User: A tyrosine stands out among the helices of this site on heat shock cognate 70, and a nanobody is modelled against it.

The target sequence is: MVNEAEKYRTEDEKQKENIQSKNALESYCFNMKSTMEDEKLKDKISESDKQIIMDKCNDTIKWLDSNQLADKEEYEHK

The starting nanobody is: QVQLVESGGGLVQAGDSLRLSCAASGRASPFDAEGWFRQALGKEREFVAVILLLFDFPYYTDSVKGRFTISRDNAKNTVYLQMNSLKPEDTAVYYCARGEVNNFYEALDEEGYDYWGQGTQVTVSS

A model of the two together, with the target as the first chain:
């Protein structure tokens, strides 16, 4: 059982955590996309696998743009 | 602090199957890669397979595609490597690893992984 002080986590702290999680997720997606364009990968990854990663990154970015507050638990499944 | 423990290795004949397990003691981050590497006697450790947790996306080195399958049981915090149609060339110590990766190259490189299991021996006789 958490103590009483932990129960009063503020709205400001919650919003900062959501922004940090959004930024981390965007950075991850951008870095993955950048890697997929690297010529050194052209012989290591099939075009279909490359497209799967690109699509998942783009979908995630679109989802983040549509959702102003994303709970970090939603993308940290388990 | 994450601890990884492999199991499931052994001695089998060519054509047999084995399933390796990697039980973890720490919660995974969505940015984690969970991978399998192997090291044959006298060789450098090499990438075998990875699952990118955020995308639930598996990727394999060419020599094991179609024969090996990586999967994850989130409830058990355990990663599996199902190895079918084993060949003598698959003989190696297999290591599981976990690390937060920032790009696809880090998922393929052992330097991208912070936590490693002790390894489990797989020996495939002809």
């Amino acid at each position: 059982m958490v103590n009483e002080a932990e129960k009063y986590r503020t709205e400001d702290e919650k919003q900062k955590e959501n922004i940090q999680s959004k930024n981390a997720l965007e950075s991850y997606c951008f870095n993955m996309k950048s890697t997929m364009e690297d010529e050194k990968l052209k012989d290591k990854i099939s075009e279909s696998d490359k497209q799967i990663i690109m699509d998942k990154c783009n979908d995630t970015i679109k989802w983040l743009d549509s959702n102003q507050l994303a709970d970090k638990e939603e993308y940290e499944h388990k | 602090q994450v601890q990884l423990v492999e199991s499931g290795g052994g001695l089998v004949q060519a054509g047999d199957s084995l399933r390796l397990s990697c039980a973890a003691s720490g919660r995974a981050s969505p940015f984690d890669a969970e991978g399998w590497f192997r090291q044959a006697l006298g060789k450098e450790r090499e990438f075998v397979a990875v699952i990118l947790l955020l995308f639930d996306f598996p990727y394999y080195t060419d020599s094991v595609k179609g024969r090996f399958t990586i999967s994850r049981d989130n409830a058990k915090n355990t990663v599996y490597l199902q190895m079918n149609s084993l060949k003598p060339e698959d003989t190696a110590v297999y290591y599981c690893a976990r690390g937060e990766v920032n790009n696809f190259y880090e998922a393929l490189d052992e330097e991208g992984y912070d936590y490693w299991g002790q390894g489990t021996q797989v020996t495939v006789s002809s």

Reply: That tyrosine is the target's Y28. Numbering runs sequentially along each chain, without an antibody scheme. All structures and binding effects here are computed and would need experiments to confirm them. Each step is compared with the parent, the best design so far.

User: Does F to L at position 104, in the binder's CDR3, push affinity up or down?

Reply: Far down, in the prediction. The phenylalanine touches target M36, L41 and I45; leucine loses L41, and hydrogen bonds from neighboring binder residues to target N31 and D38 disappear. The larger ring probably steadies the loop.

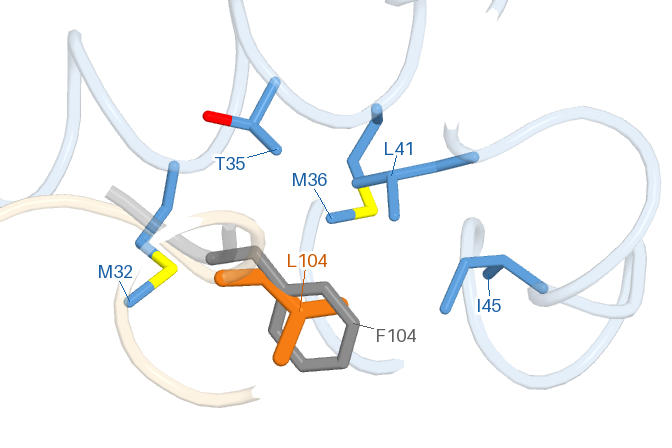
F to L at position 104 near target M36, L41 and I45, with the old side chain gray, the new orange and the target blue. Here and below, any dashes link polar atoms that lie close in one sampled model; some don't hold up in repeat predictions, and the text doesn't count them.

User: Would Y to R at position 105, next door, improve on the parent?

Reply: No, it is a lateral change in predicted binding. Arginine trades a hydrogen bond to target D38 for a salt bridge, but loses T35 and approaches the positive K40. These effects may cancel.

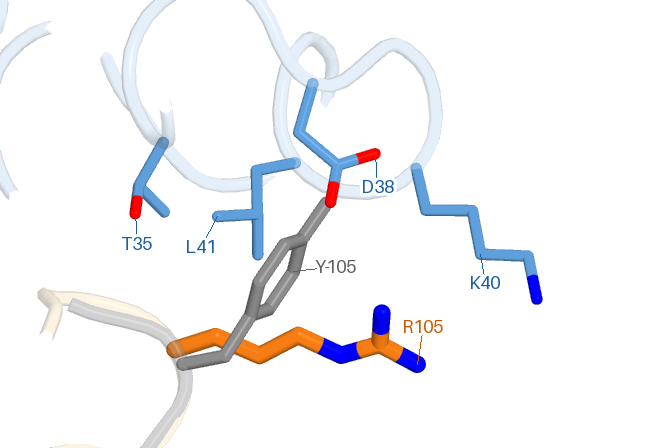
Y to R at position 105, with target D38 and K40.

User: With F to R at position 55, in CDR2, do we lose affinity?

Reply: Yes, predicted affinity falls sharply. Phenylalanine rests against target Y28, K56 and C57, while the arginine variant cannot be placed reliably. A positive charge probably suits this patch poorly.

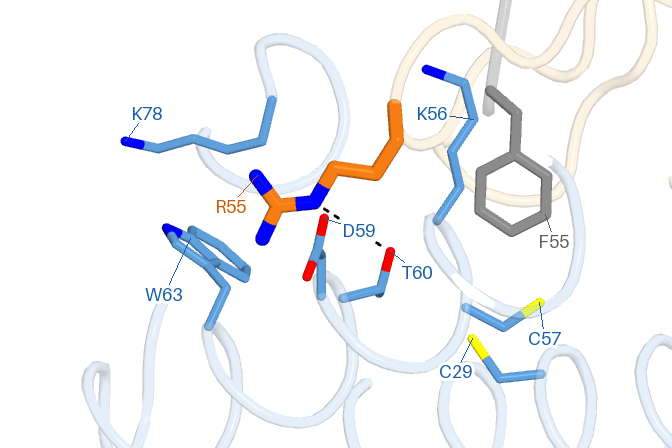
F to R at position 55, with target K56 and C57.

User: Does Y to Q at position 59, also in CDR2, outperform the parent?

Reply: No, it is predicted to underperform. Tyrosine hydrogen-bonds to the backbone of target K44 and touches I45. Glutamine only grazes them, perhaps lacking the reach.

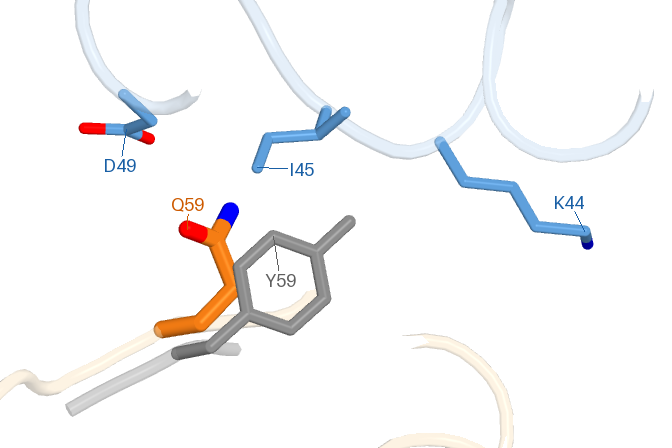
Y to Q at position 59, with target K44 and I45.

User: Which way does R to K at position 27, in CDR1, move affinity?

Reply: Neither way, the prediction suggests. The charge is conserved, and neither side chain keeps a stable hold on the target.

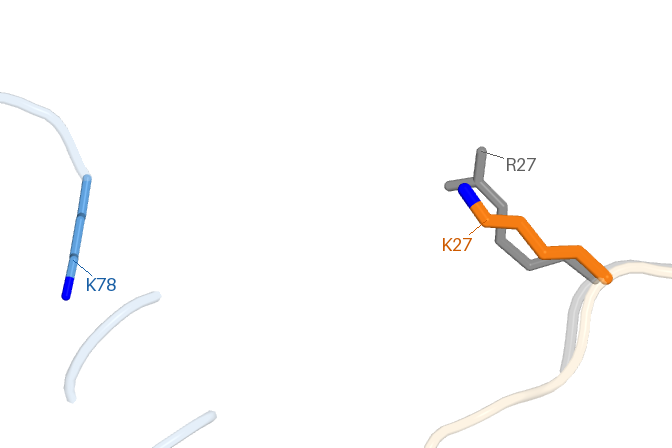
R to K at position 27, with target K78.

User: Would Y to I at position 105 give us a better binder?

Reply: No, predicted binding is level. Isoleucine gives up the hydrogen bond to target D38 but lies against D38, K40 and L41, so that bond seems dispensable.

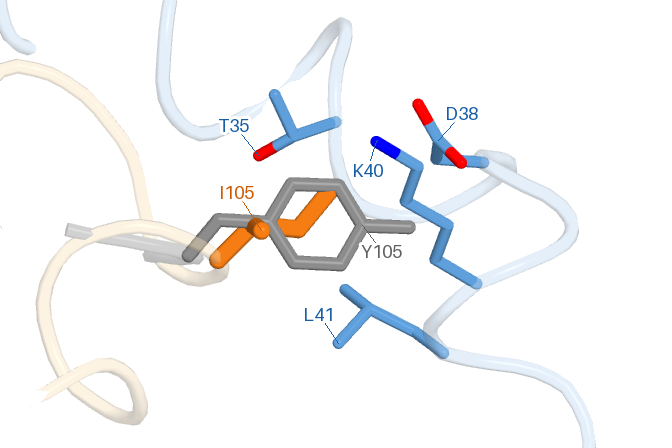
Y to I at position 105, with target D38, K40 and L41.

User: Does F to W at position 31, in CDR1, cost affinity?

Reply: No, predicted affinity rises, and this becomes the parent. Tryptophan keeps target A24, L25 and Y28 and adds S21, while binder F55 gains target M32 and I53. Some other contacts fade, but the broader ring probably covers this helix better.

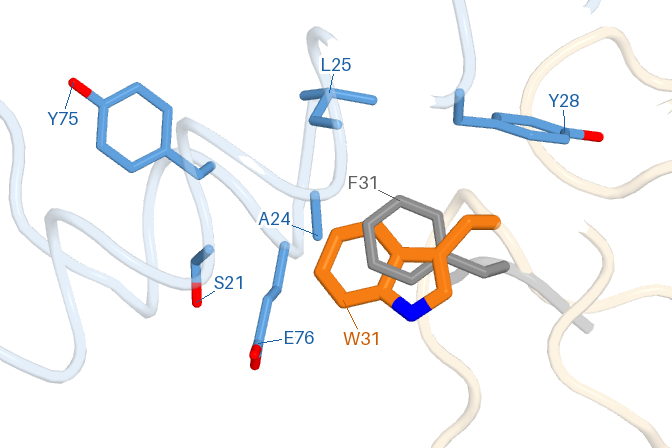
F to W at position 31, with target S21, A24, L25 and Y28.

User: Does P to V at position 30, beside it, beat the new parent?

Reply: No, it is predicted to do far worse. Proline touches target E76, whereas valine finds no lasting contact. Proline's rigidity may be holding this loop in place.

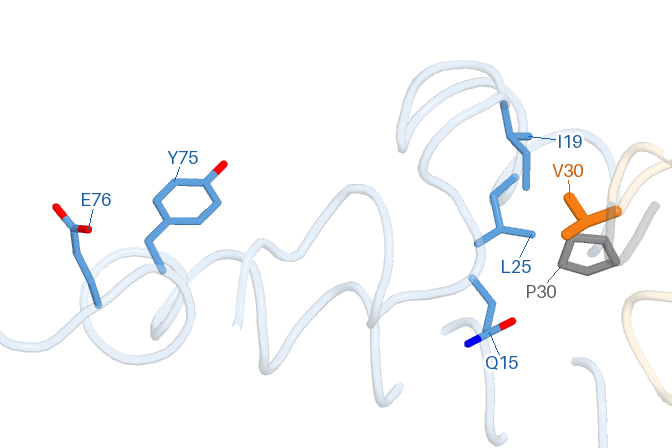
P to V at position 30, with target Y75 and E76.

User: Is affinity higher or lower with Y to L at position 105?

Reply: Lower, as modelled. Leucine touches target T35, D38, K40 and L41 without the hydrogen bond, though isoleucine lacks that bond too. Binder W31, L54 and F55 each lose a contact, hinting at a shifted fit.

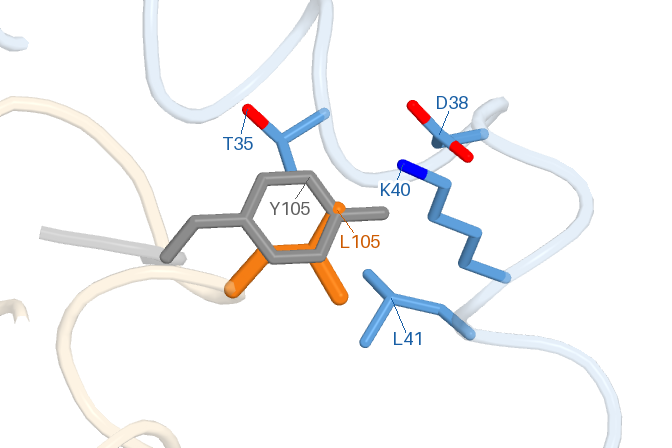
Y to L at position 105, with target T35, D38, K40 and L41.

User: Would L to I at position 54, in CDR2, be an improvement?

Reply: No, a large predicted setback. Isoleucine keeps target L25 and Y28 but loses K56, and neighboring contacts rearrange. Branching nearer the backbone may fit poorly here.

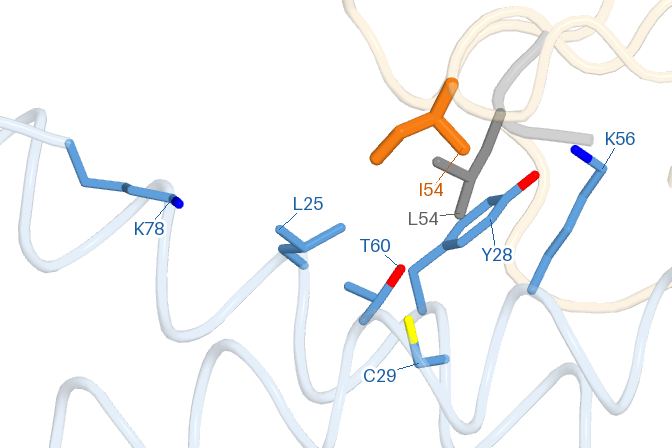
L to I at position 54, with target L25, Y28 and K56.

User: If we make S to R at position 29, in CDR1, does affinity drop?

Reply: No, it is predicted to rise, and the mutation is carried forward. Serine has no steady partner, while arginine reaches target E76. Binder W31 also gains E76, and P30 and L54 gain target K78. Opposite charges may help, although no salt bridge appears.

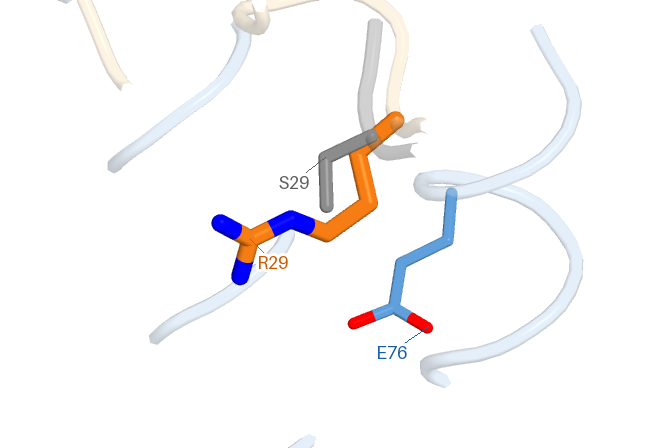
S to R at position 29, with target E76.

User: Is it fair to say that L to V at position 52, in CDR2, outperforms this parent?

Reply: No, predicted binding is weaker. Both side chains merely brush target Y28 and M32, so the contacts leave this unexplained.

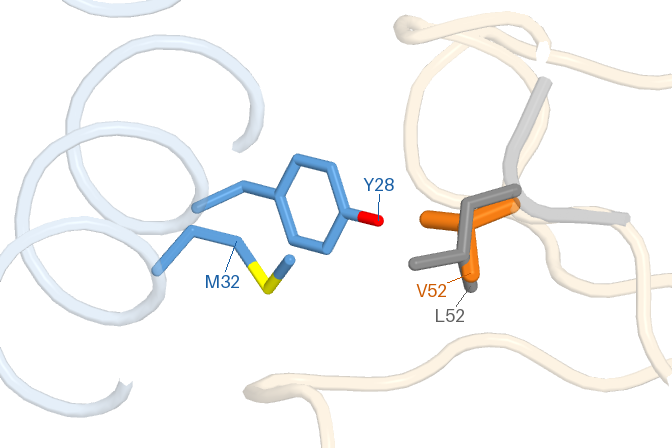
L to V at position 52, with target Y28 and M32.

User: With R29 present, does P to V at position 30 send affinity up or down?

Reply: Up, by prediction, making this the parent. Proline touches target E76 and K78; valine touches E76 and H77 and forms a backbone-to-backbone hydrogen bond with E76. Unlike proline, it has a backbone NH to offer. Only R29 separates this from the earlier attempt, so arginine plausibly positions the loop to benefit.

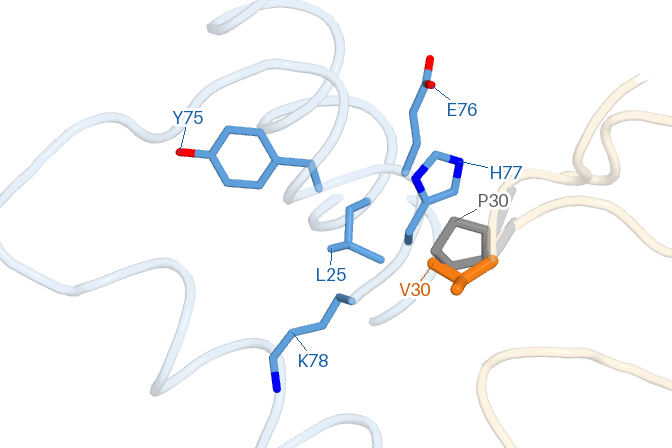
P to V at position 30, with target E76, H77 and K78.

User: Would going back from W to F at position 31 help now?

Reply: No, it is a major setback in the model. Phenylalanine loses target S21, Y75 and E76. Binder R27 and R29 lose contacts too, and V30 loses its hydrogen bond, suggesting that tryptophan supports the whole loop.

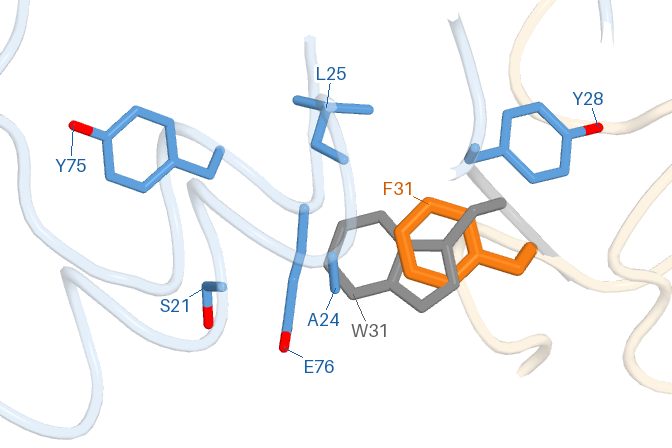
W to F at position 31, with target S21, Y75 and E76.

User: Do we give up affinity with N to D at position 103, in CDR3?

Reply: No, predicted affinity is kept. Asparagine skims target N31, M32 and T35, and the similarly sized aspartate settles against N31. The charge seems tolerated, but the parent stays.

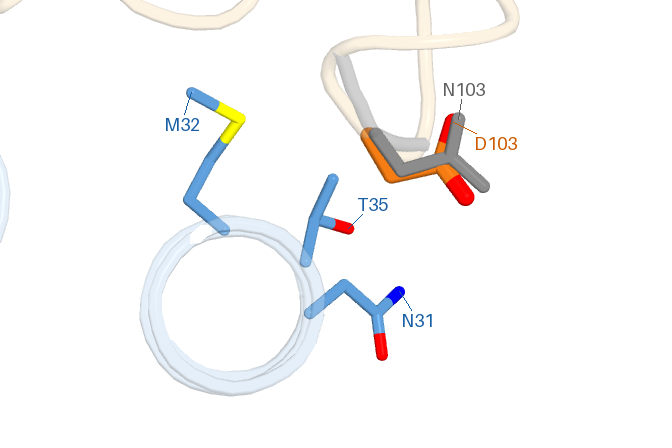
N to D at position 103, with target N31, M32 and T35.

User: Does W to I at position 31 surpass the parent?

Reply: No, it falls short in predicted binding. Isoleucine retains only target L25 and Y28, losing S21, A24, Y75 and E76. Like phenylalanine, it seems too small to span the patch.

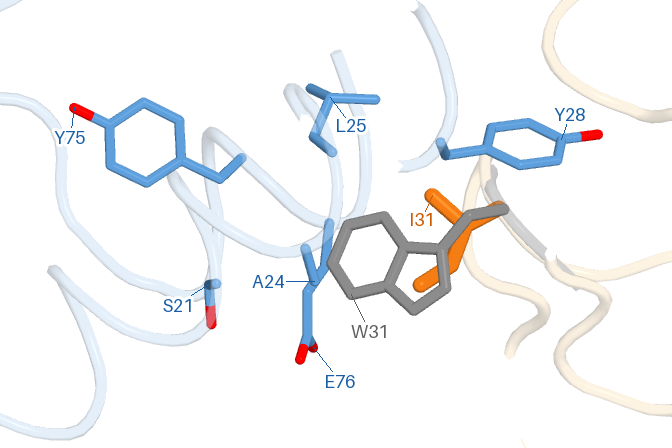
W to I at position 31, with target L25, Y28 and Y75.

User: On this parent, where does L to I at position 54 take affinity?

Reply: Down again, the model says. This time both side chains touch target Y28 and K56, so lost contacts cannot explain it. Shape remains a plausible cause.

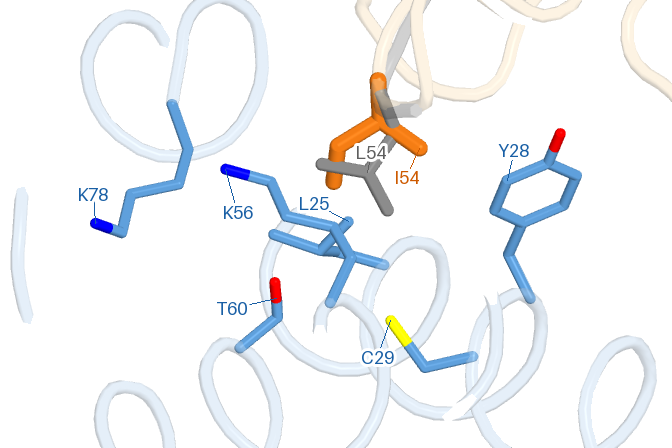
L to I at position 54, with target Y28 and K56.

User: Would swapping in R to Q at position 27 improve our hit?

Reply: No, it is a sideways move in predicted affinity. Arginine now hydrogen-bonds to target H77, which glutamine hardly reaches, so that bond apparently adds little.

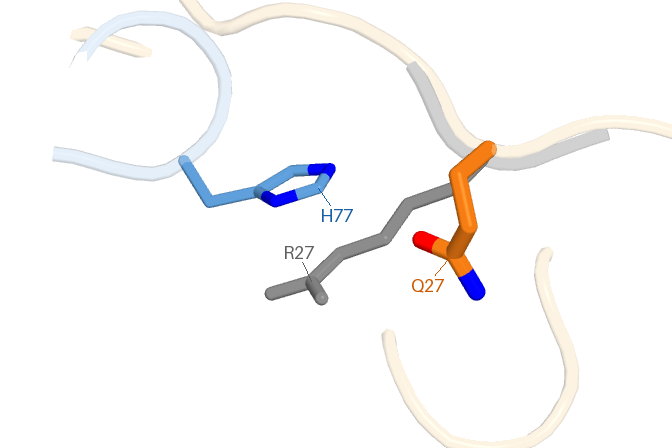
R to Q at position 27, with target H77.

User: Which design comes out best overall?

Reply: The one combining three CDR1 mutations: S to R at position 29, P to V at position 30 and F to W at position 31. It is predicted to bind far better than the start, with a confidently modelled interface.

Its sequence is: QVQLVESGGGLVQAGDSLRLSCAASGRARVWDAEGWFRQALGKEREFVAVILLLFDFPYYTDSVKGRFTISRDNAKNTVYLQMNSLKPEDTAVYYCARGEVNNFYEALDEEGYDYWGQGTQVTVSS

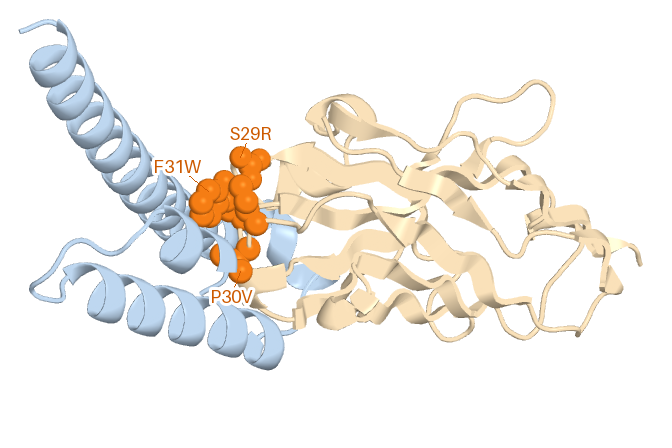
The whole final complex, with the target pale blue, the binder pale orange and the side chains that differ from the start as orange spheres.

User: What does this target want from a binder?

Reply: The predictions favor large hydrophobic side chains along its helices. Binder W31 spans target Y28 and the Y75 region, L54 and F55 sit against Y28 and K56, and F104 covers M36, L41 and I45. They also favor tyrosine at binder position 59, beside target K44, and the pair R29 and V30 against target E76.

Binder positions 27 and 103 tolerate the polar swaps tried, and 105 accepts arginine or isoleucine, though leucine fares worse on a later parent. The predictions argue against smaller side chains at 31, 52, 59 and 104, isoleucine at 54, arginine at 55, and valine at 30 without arginine at 29.